The target is a bacterial heme oxygenase, an enzyme that breaks heme down to biliverdin. Its binding site is built from helices and mixes hydrophobic patches with many charged side chains.

Target sequence: MTRLSTVLRTSTAQAHEDAERSPFMTRLLAGDGIPADFSALTAQLYPVYAALEAALDRFASHPVVAAVHDPALARTDRLASDLAELYGPTWAARRADGSIPTLPATAVYVDRLIRLDRPEALVAHHYVRYLGDLSGGQIVARLVARHYGVPAEALSFYRFEAIPKRKAYKDAYRARLDALALDDRTRALVVATAIEAFGLNRAVFTDLETARHRRPLHVA

Starting minibinder, 66 residues: MKVSKKELKKLKKEFKKLMKLYKKGKNIDDFYSLVMKVFFKGAVHALNKWIKEKGYDYDLEDALYP

Predicted complex (target, then binder):
């Protein structure tokens, strides 16, 4: 039986590429955006990780979730700190009153995470978010700092201080996935959920691009 | 999308140059800009195959994909 980590990488590759090649992300990473584009991205990530980490807490004792669940990966507090740097100390009130919006695709993603009732589906979401953050996310952090002058204090989401050897951690994580005793139907659920998770991420990038087009142009 | 042989040759040349600097802890941001250029051009698999054939200690697919 093919290792689950191999099946996940190969089966999700196209969905991952479709998300990361979206117009919003392509522009952001090429340096063709503005600092507010990064701020807007960070603002959408916060409710997603808050929902994901609440789900992880609900299932923390389940053996399948416990295989990957790791406090060292937690991002919600880091995102809150980053938003305080990007939007100022009133960022939470500004989210609550809607002036920092939760975009429609973000709300869908959050709702999927809230409604999760299968621990194996939660592992798929965990894989897509955290292993992605330890992979391509590291490149994102470097490029947005370079292109837009994003200060280190606003990039704590991308720093994993408790994981100094990221490659070794990812190898161990994939070994833990591969050690899960899952039947064929459950493996198919994990793969399908991971593909869906990349699609949810892509939809957020699509909404960010739409919102970007609606910003007023300002002439000096 | 399939990268042209001409473009792949350019990416190989850029990789050789920037990989030397990257291993010394230099020009890290330029190296990561190259990695994203390779990704956006659809050249990850082709370039990574060459990287492994040449014995470089770097894996583009591991850097970009979970």
């Amino acid at each position: 039986m093919t290792r689950l980590s191999t099946v996940l990488r190969t089966s999700t590759a196209q969905a991952h590429e479709d998300a990361e090649r979206s117009p919003f992300m392509t522009r952001l990473l090429a340096g063709d955006g503005i600092p507010a584009d990064f701020s807007a991205l960070t603002a959408q990530l916060y409710p997603v990780y808050a929902a994901l980490e609440a789900a992880l807490d609900r299932f923390a004792s389940h053996p399948v979730v416990a295989a990957v669940h790791d406090p060292a990966l937690a991002r919600t507090d880091r995102l809150a700190s980053d938003l305080a740097e990007l939007y100022g100390p009133t960022w939470a009130a500004r989210r609550a009153d809607g002036s920092i919006p939760t975009l429609p695709a973000t709300a869908v993603y959050v709702d999927r995470l809230i409604r999760l009732d299968r621990p194996e589906a939660l592992v798929a979401h965990h894989y897509v978010r955290y292993l992605g953050d330890l992979s391509g996310g590291q490149i994102v952090a470097r490029l947005v700092a370079r292109h837009y002058g994003v200060p280190a204090e606003a990039l704590s989401f991308y720093r994993f201080e408790a994981i100094p050897k990221r490659k070794a951690y990812k190898d161990a994580y994939r070994a833990r996935l591969d050690a899960l005793a899952l039947d064929d139907r459950t493996r198919a659920l994990v793969v399908a959920t991971a593909i869906e998770a990349f699609g949810l991420n892509r939809a957020v990038f699509t909404d960010l691009e739409t919102a970007r087009h609606r910003r007023p142009l300002h002439v000096a | 999308m399939k990268v042209s042989k001409k473009e792949l040759k350019k990416l190989k040349k850029e990789f050789k140059k920037l990989m030397k600097l990257y291993k010394k802890g230099k020009n890290i941001d330029d190296f990561y800009s190259l990695v994203m250029k390779v990704f956006f051009k659809g050249a990850v698999h082709a370039l990574n195959k060459w990287i492994k054939e040449k014995g470089y200690d770097y894996d583009l697919e591991d850097a970009l994909y979970p």

Every structure and every effect on binding here is computed, not measured. Each trial changes the template, meaning the best design so far. Changed positions belong to the binder, and the partners they touch belong to the target.

Problem: Binder F40, in helix 2, rests against target T26 and L29. What follows from F to N at position 40?

Solution: Predicted binding is weaker. N40 finds no steady partner, the pose shifts, and binder I28 and D29 lose contacts with target R142. The phenyl ring probably provides a hydrophobic anchor that a small amide cannot.

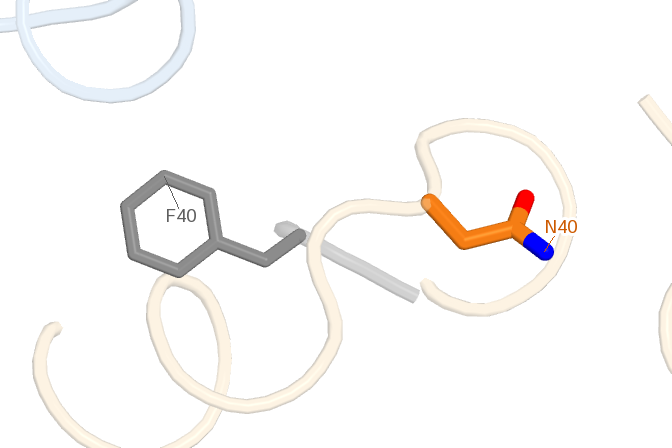
F to N at position 40, with the old binder overlaid on the new pose; close-ups show old side chains in gray, new ones in orange and target residues, when near enough, in blue. Throughout, dashed lines are the polar contacts of just the one model drawn; the text goes by what most predictions agree on, which may be fewer bonds.

Problem: D29, in helix 2, forms a salt bridge with R142 and meets R146 through packing and a backbone hydrogen bond. How does D to V at position 29 fare?

Solution: The change is predicted to improve binding and enters the template. V29 keeps only the packing against R146, so the contacts do not explain the gain.

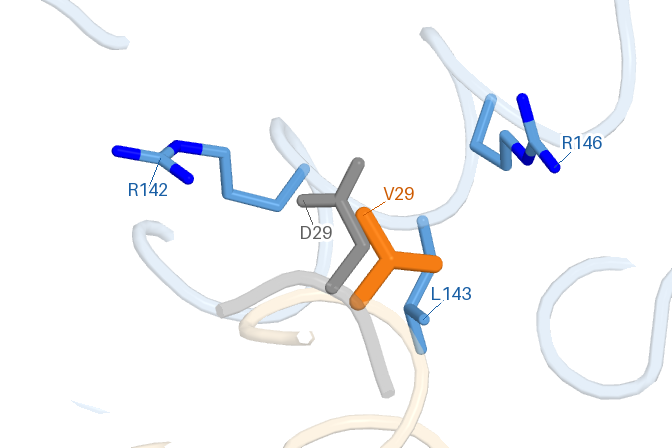
D to V at position 29, with target R142, L143 and R146.

Problem: The next trial changes A to L at position 63, in helix 4, where alanine shares a backbone hydrogen bond with G136. What happens?

Solution: It is predicted to be neutral, and alanine stays. Leucine touches Q138 and I139 but gives up the hydrogen bond, perhaps an even trade.

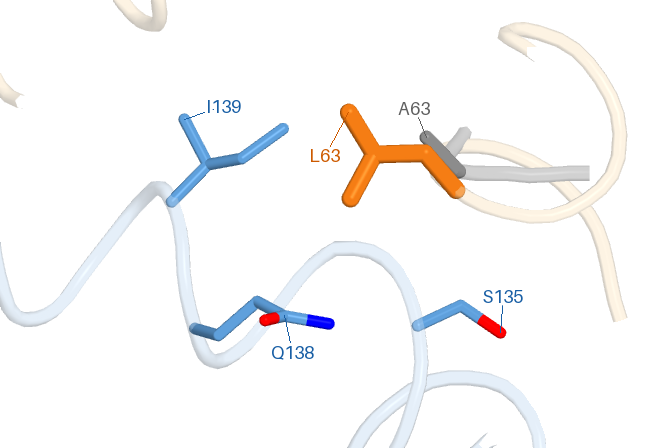
A to L at position 63, with target S135, Q138 and I139.

Problem: V44, in helix 3, has no steady target contact. What does V to Q at position 44 do?

Solution: Predicted binding is stronger, and Q44 is carried forward. It hydrogen-bonds to E17 and R21. An amide can both donate and accept hydrogen bonds, which likely suits this oppositely charged pair.

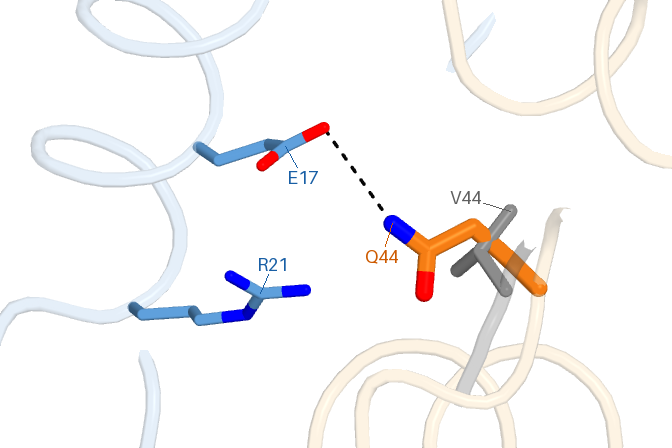
V to Q at position 44, with target E17 and R21.

Problem: F39, in helix 2, lies against E17, E20 and R21, with a backbone hydrogen bond to R21. What comes of F to M at position 39?

Solution: This is predicted to impair binding. M39 keeps the backbone bond but stops packing against R21, and binder Q44 loses its bond to that arginine. The broad ring may help hold R21 in place.

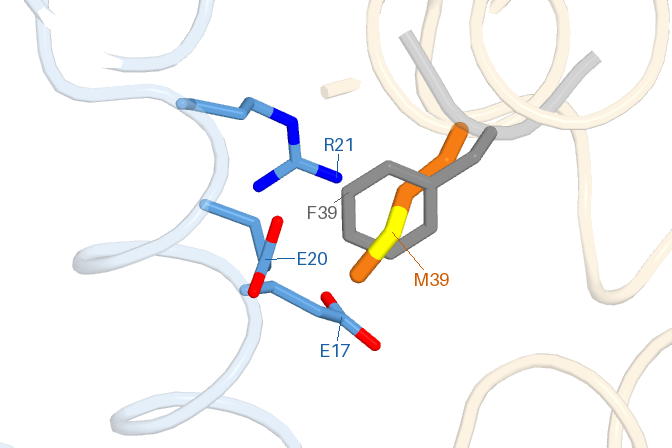
F to M at position 39, with target E17, E20 and R21.

Problem: Y65, in the terminal loop, contacts R9, H16 and E17, hydrogen-bonds to E17, and has backbone bonds to R9 and S135. What about Y to F at position 65?

Solution: By the model, the design is less likely to bind. The backbone bonds survive, but the E17 bond and R9 packing go, suggesting that the hydroxyl matters.

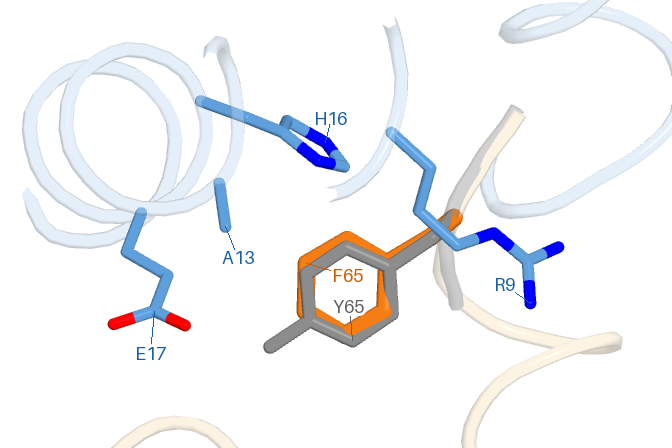
Y to F at position 65, with target R9, A13, H16 and E17.

Problem: F40 now touches R21, T26 and L29, while binder E61 in helix 4 grazes R9. How do F to K at position 40 and E to S at position 61 fare together?

Solution: The pair is predicted to be deleterious. K40 retains only T26, and S61 still grazes R9. Lost hydrophobic packing would fit the first trial, though neither change is isolated.

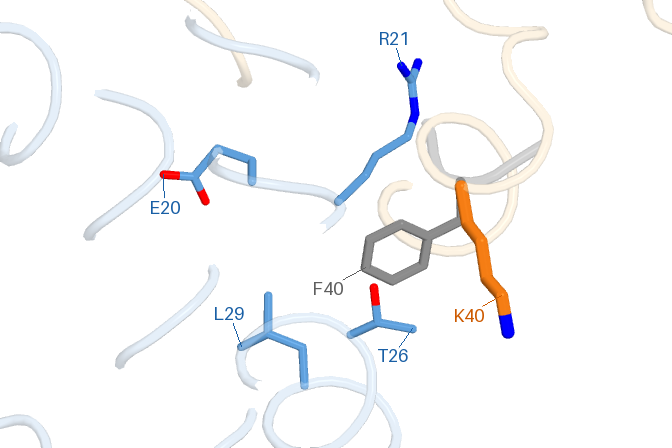
F to K at position 40, with target E20, R21, T26 and L29.

Problem: M1, at the binder's tip, brushes R21. What is the effect of M to I at position 1?

Solution: Predicted binding is about the same, and methionine stays. I1 has no lasting contact, and there was probably little to lose.

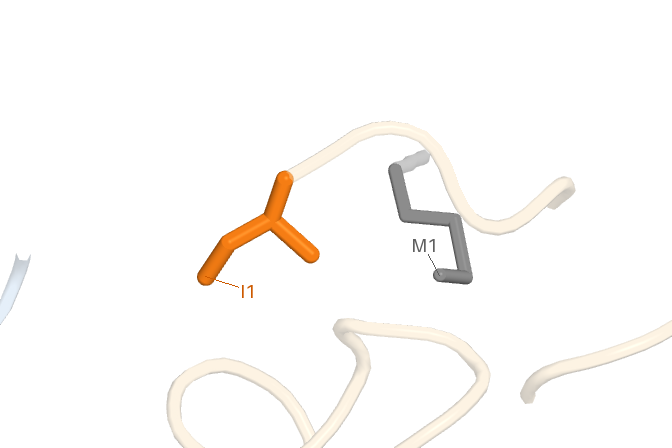
M to I at position 1, with the old binder overlaid on the new pose.

Problem: P66 ends the binder, sitting against Y127 and L131 with a backbone bond to R9. What does P to F at position 66 bring?

Solution: Predicted binding is far weaker. F66 additionally reaches H16, V128, G132, S135 and F198, but binder A63 loses its backbone bond to G136. Fitting the larger ring may displace the neighbouring backbone.

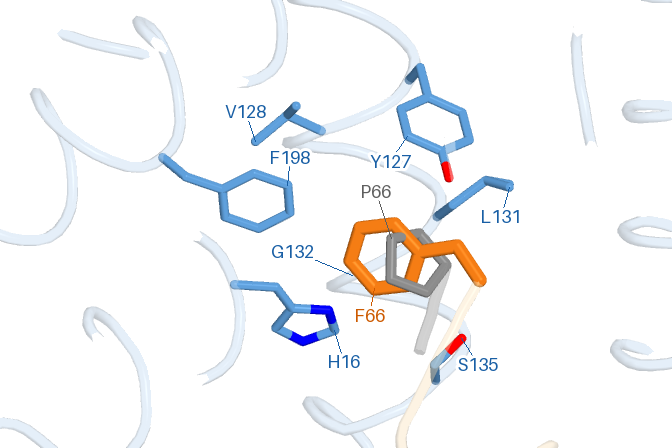
P to F at position 66, with target H16, Y127, L131 and F198 among the residues drawn.

Problem: D30, in helix 2, lightly touches R146, and binder A63 bonds to G136. What results from D to G at position 30 with A to E at position 63?

Solution: The combination is predicted to be neutral and is not kept. G30 has no steady partner, while E63 keeps the backbone bond and adds a salt bridge to R166. The effects may be small or may cancel.

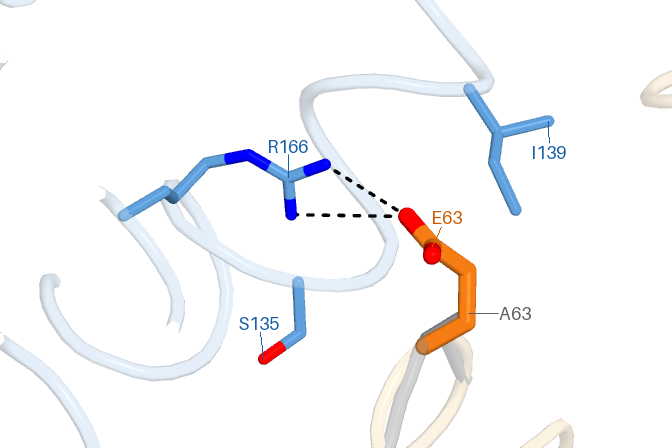
A to E at position 63, with target S135, I139 and R166.

Problem: Y32, in helix 2, nestles against I139, R142 and L143. How does Y to W at position 32 turn out?

Solution: It is predicted to impair binding greatly. W32 touches I139 and R142 but not L143. The double ring may be too bulky here.

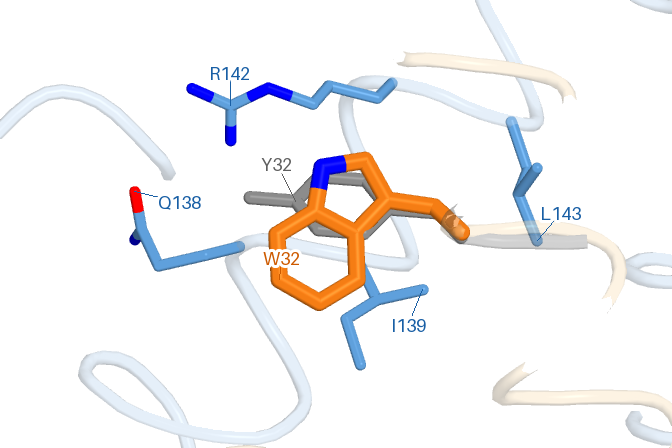
Y to W at position 32, with target Q138, I139, R142 and L143.

Problem: Starting from the same tyrosine contacts, what about Y to L at position 32?

Solution: Predicted binding hardly changes, and tyrosine stays. Leucine also keeps I139 and R142 without L143, so size explains the tryptophan result more plausibly than that lost contact does.

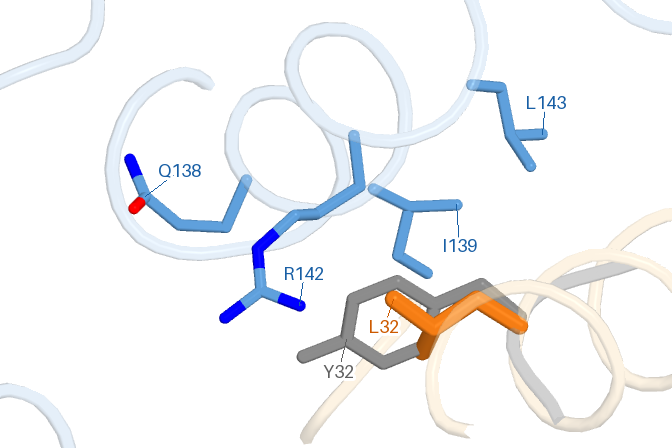
Y to L at position 32, with target Q138, I139, R142 and L143.

Problem: Binder F39 still spans E17, E20 and R21. What follows from F to L at position 39?

Solution: The model makes this design less likely to bind. L39 keeps the backbone bond but packs against E20 alone, and binder Q44 again loses R21. As with methionine, hydrophobicity without the ring seems insufficient.

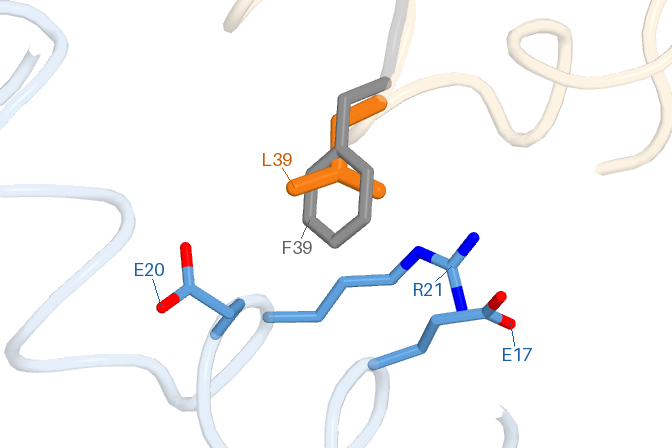
F to L at position 39, with target E17, E20 and R21.

Problem: V35, in helix 2, makes only glancing contact with I139. What does V to E at position 35 do?

Solution: It is predicted to be strongly deleterious. E35 presses against I139, and binder V29 loses R146. Placing a charge beside a hydrophobic side chain is probably costly.

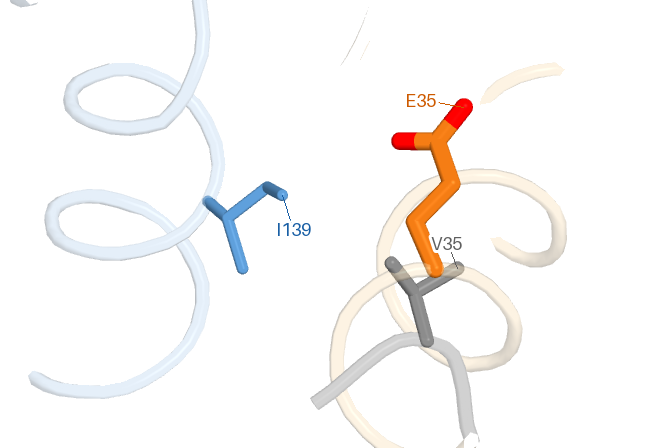
V to E at position 35, with target I139.

Problem: L64, in helix 4, skims H16, S135, G136 and I139, while binder Y65 engages R9, H16, E17 and S135. What comes of L to Y at position 64 with Y to E at position 65?

Solution: Predicted binding is much weaker. The model cannot place the binder reliably, so no contacts can explain the result or divide it between the changes.

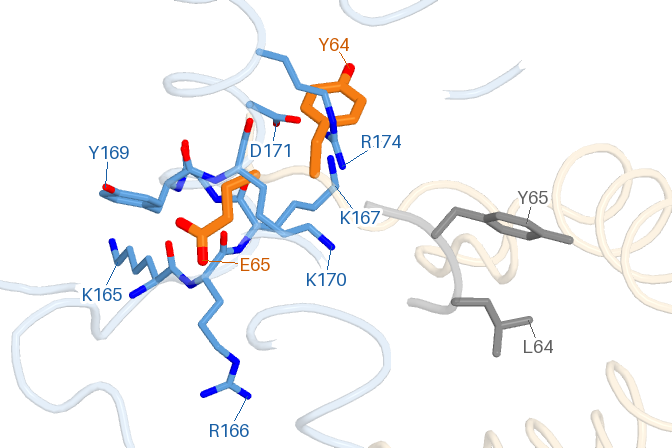
L to Y at position 64 and Y to E at position 65, overlaid on the template's pose, with target K165 through D171 and R174.

Problem: Binder Y32 meets I139, R142 and L143, and binder E61 brushes R9. How do Y to S at position 32 and E to M at position 61 fare?

Solution: Together they are predicted to impair binding. S32 loses I139, and M61 remains marginal. Serine may be too small and polar for this patch, although position 61 could contribute.

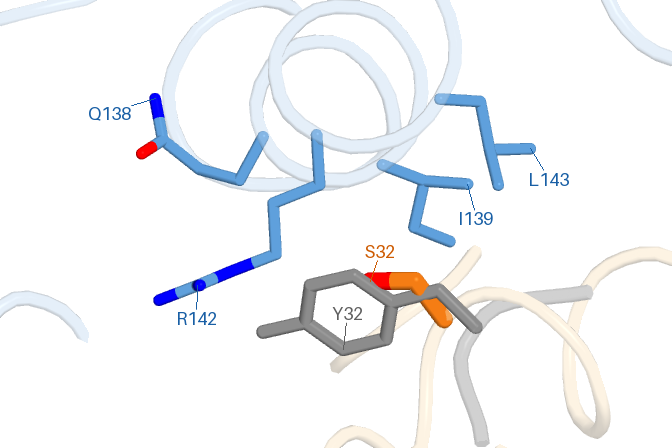
Y to S at position 32, with target Q138, I139, R142 and L143.

Problem: H45, in helix 3, grazes E17. Binder D62, in helix 4, forms salt bridges with K170 and R174 near the like-charged D171. What happens with H to Y at position 45 and D to E at position 62?

Solution: The pair is predicted to be beneficial, and both join the template. Y45 hydrogen-bonds to E17, E62 keeps the bridges and adds packing against K167, and binder E61 gains a salt bridge with R9. Longer reach may help at either position, but the credit cannot be divided.

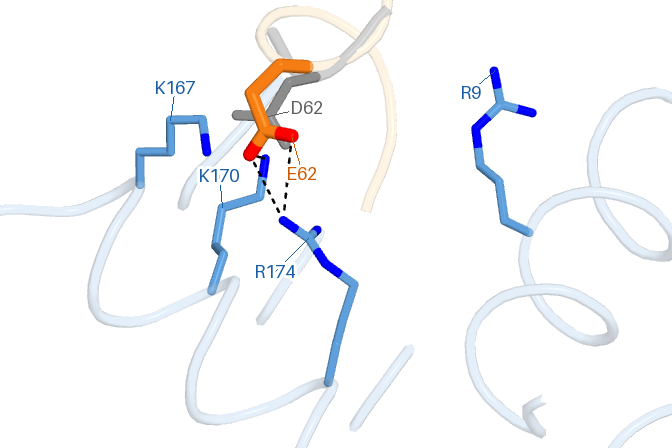
D to E at position 62, with target R9, K167, K170 and R174.

Problem: L64 still skims H16, S135, G136 and I139. What does L to Y at position 64 do alone?

Solution: Predicted binding is weaker, so leucine stays. Y64 no longer touches I139, and binder F39 and Q44 lose contacts with R21. The larger side chain may unsettle how the binder sits.

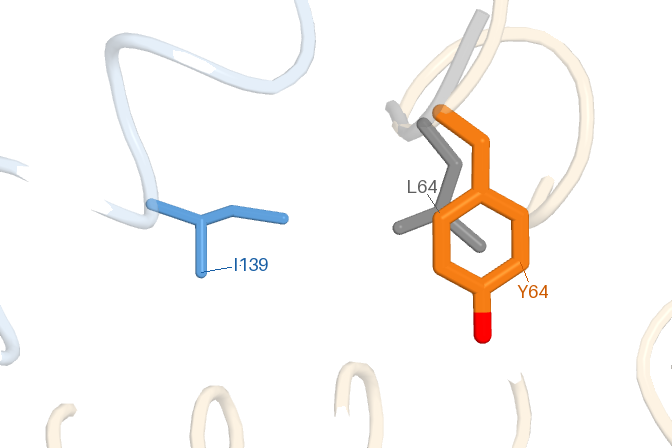
L to Y at position 64, with target I139.

The best design carries V29, Q44, Y45 and E62. Its modelled interface is confident, and its predicted binding is far stronger than the starting design's.

Final sequence: MKVSKKELKKLKKEFKKLMKLYKKGKNIVDFYSLVMKVFFKGAQYALNKWIKEKGYDYDLEEALYP

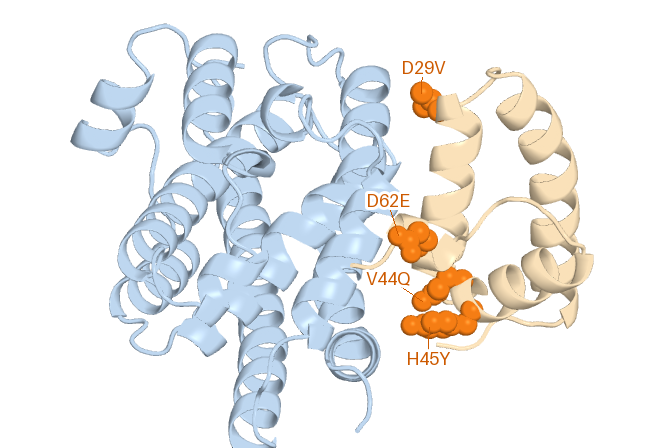
The final complex, with the target pale blue, the binder pale orange and side chains that differ from the start as orange spheres.

Against this target, the predictions favor phenyl rings at binder positions 39 and 40, covering the target stretch from E17 to L29. They favor hydrogen bonds to target E17 from binder Q44 and Y65. Binder Y45 and E62 are supported as a pair, the first also bonding to E17 and the second facing target K170 and R174. Along the target helix from I139 to R146, they prefer valine to aspartate at position 29 and accept tyrosine or leucine at 32. They disfavor extra bulk at 32, 64 and 66, a negative charge at 35 and a polar side chain at 40.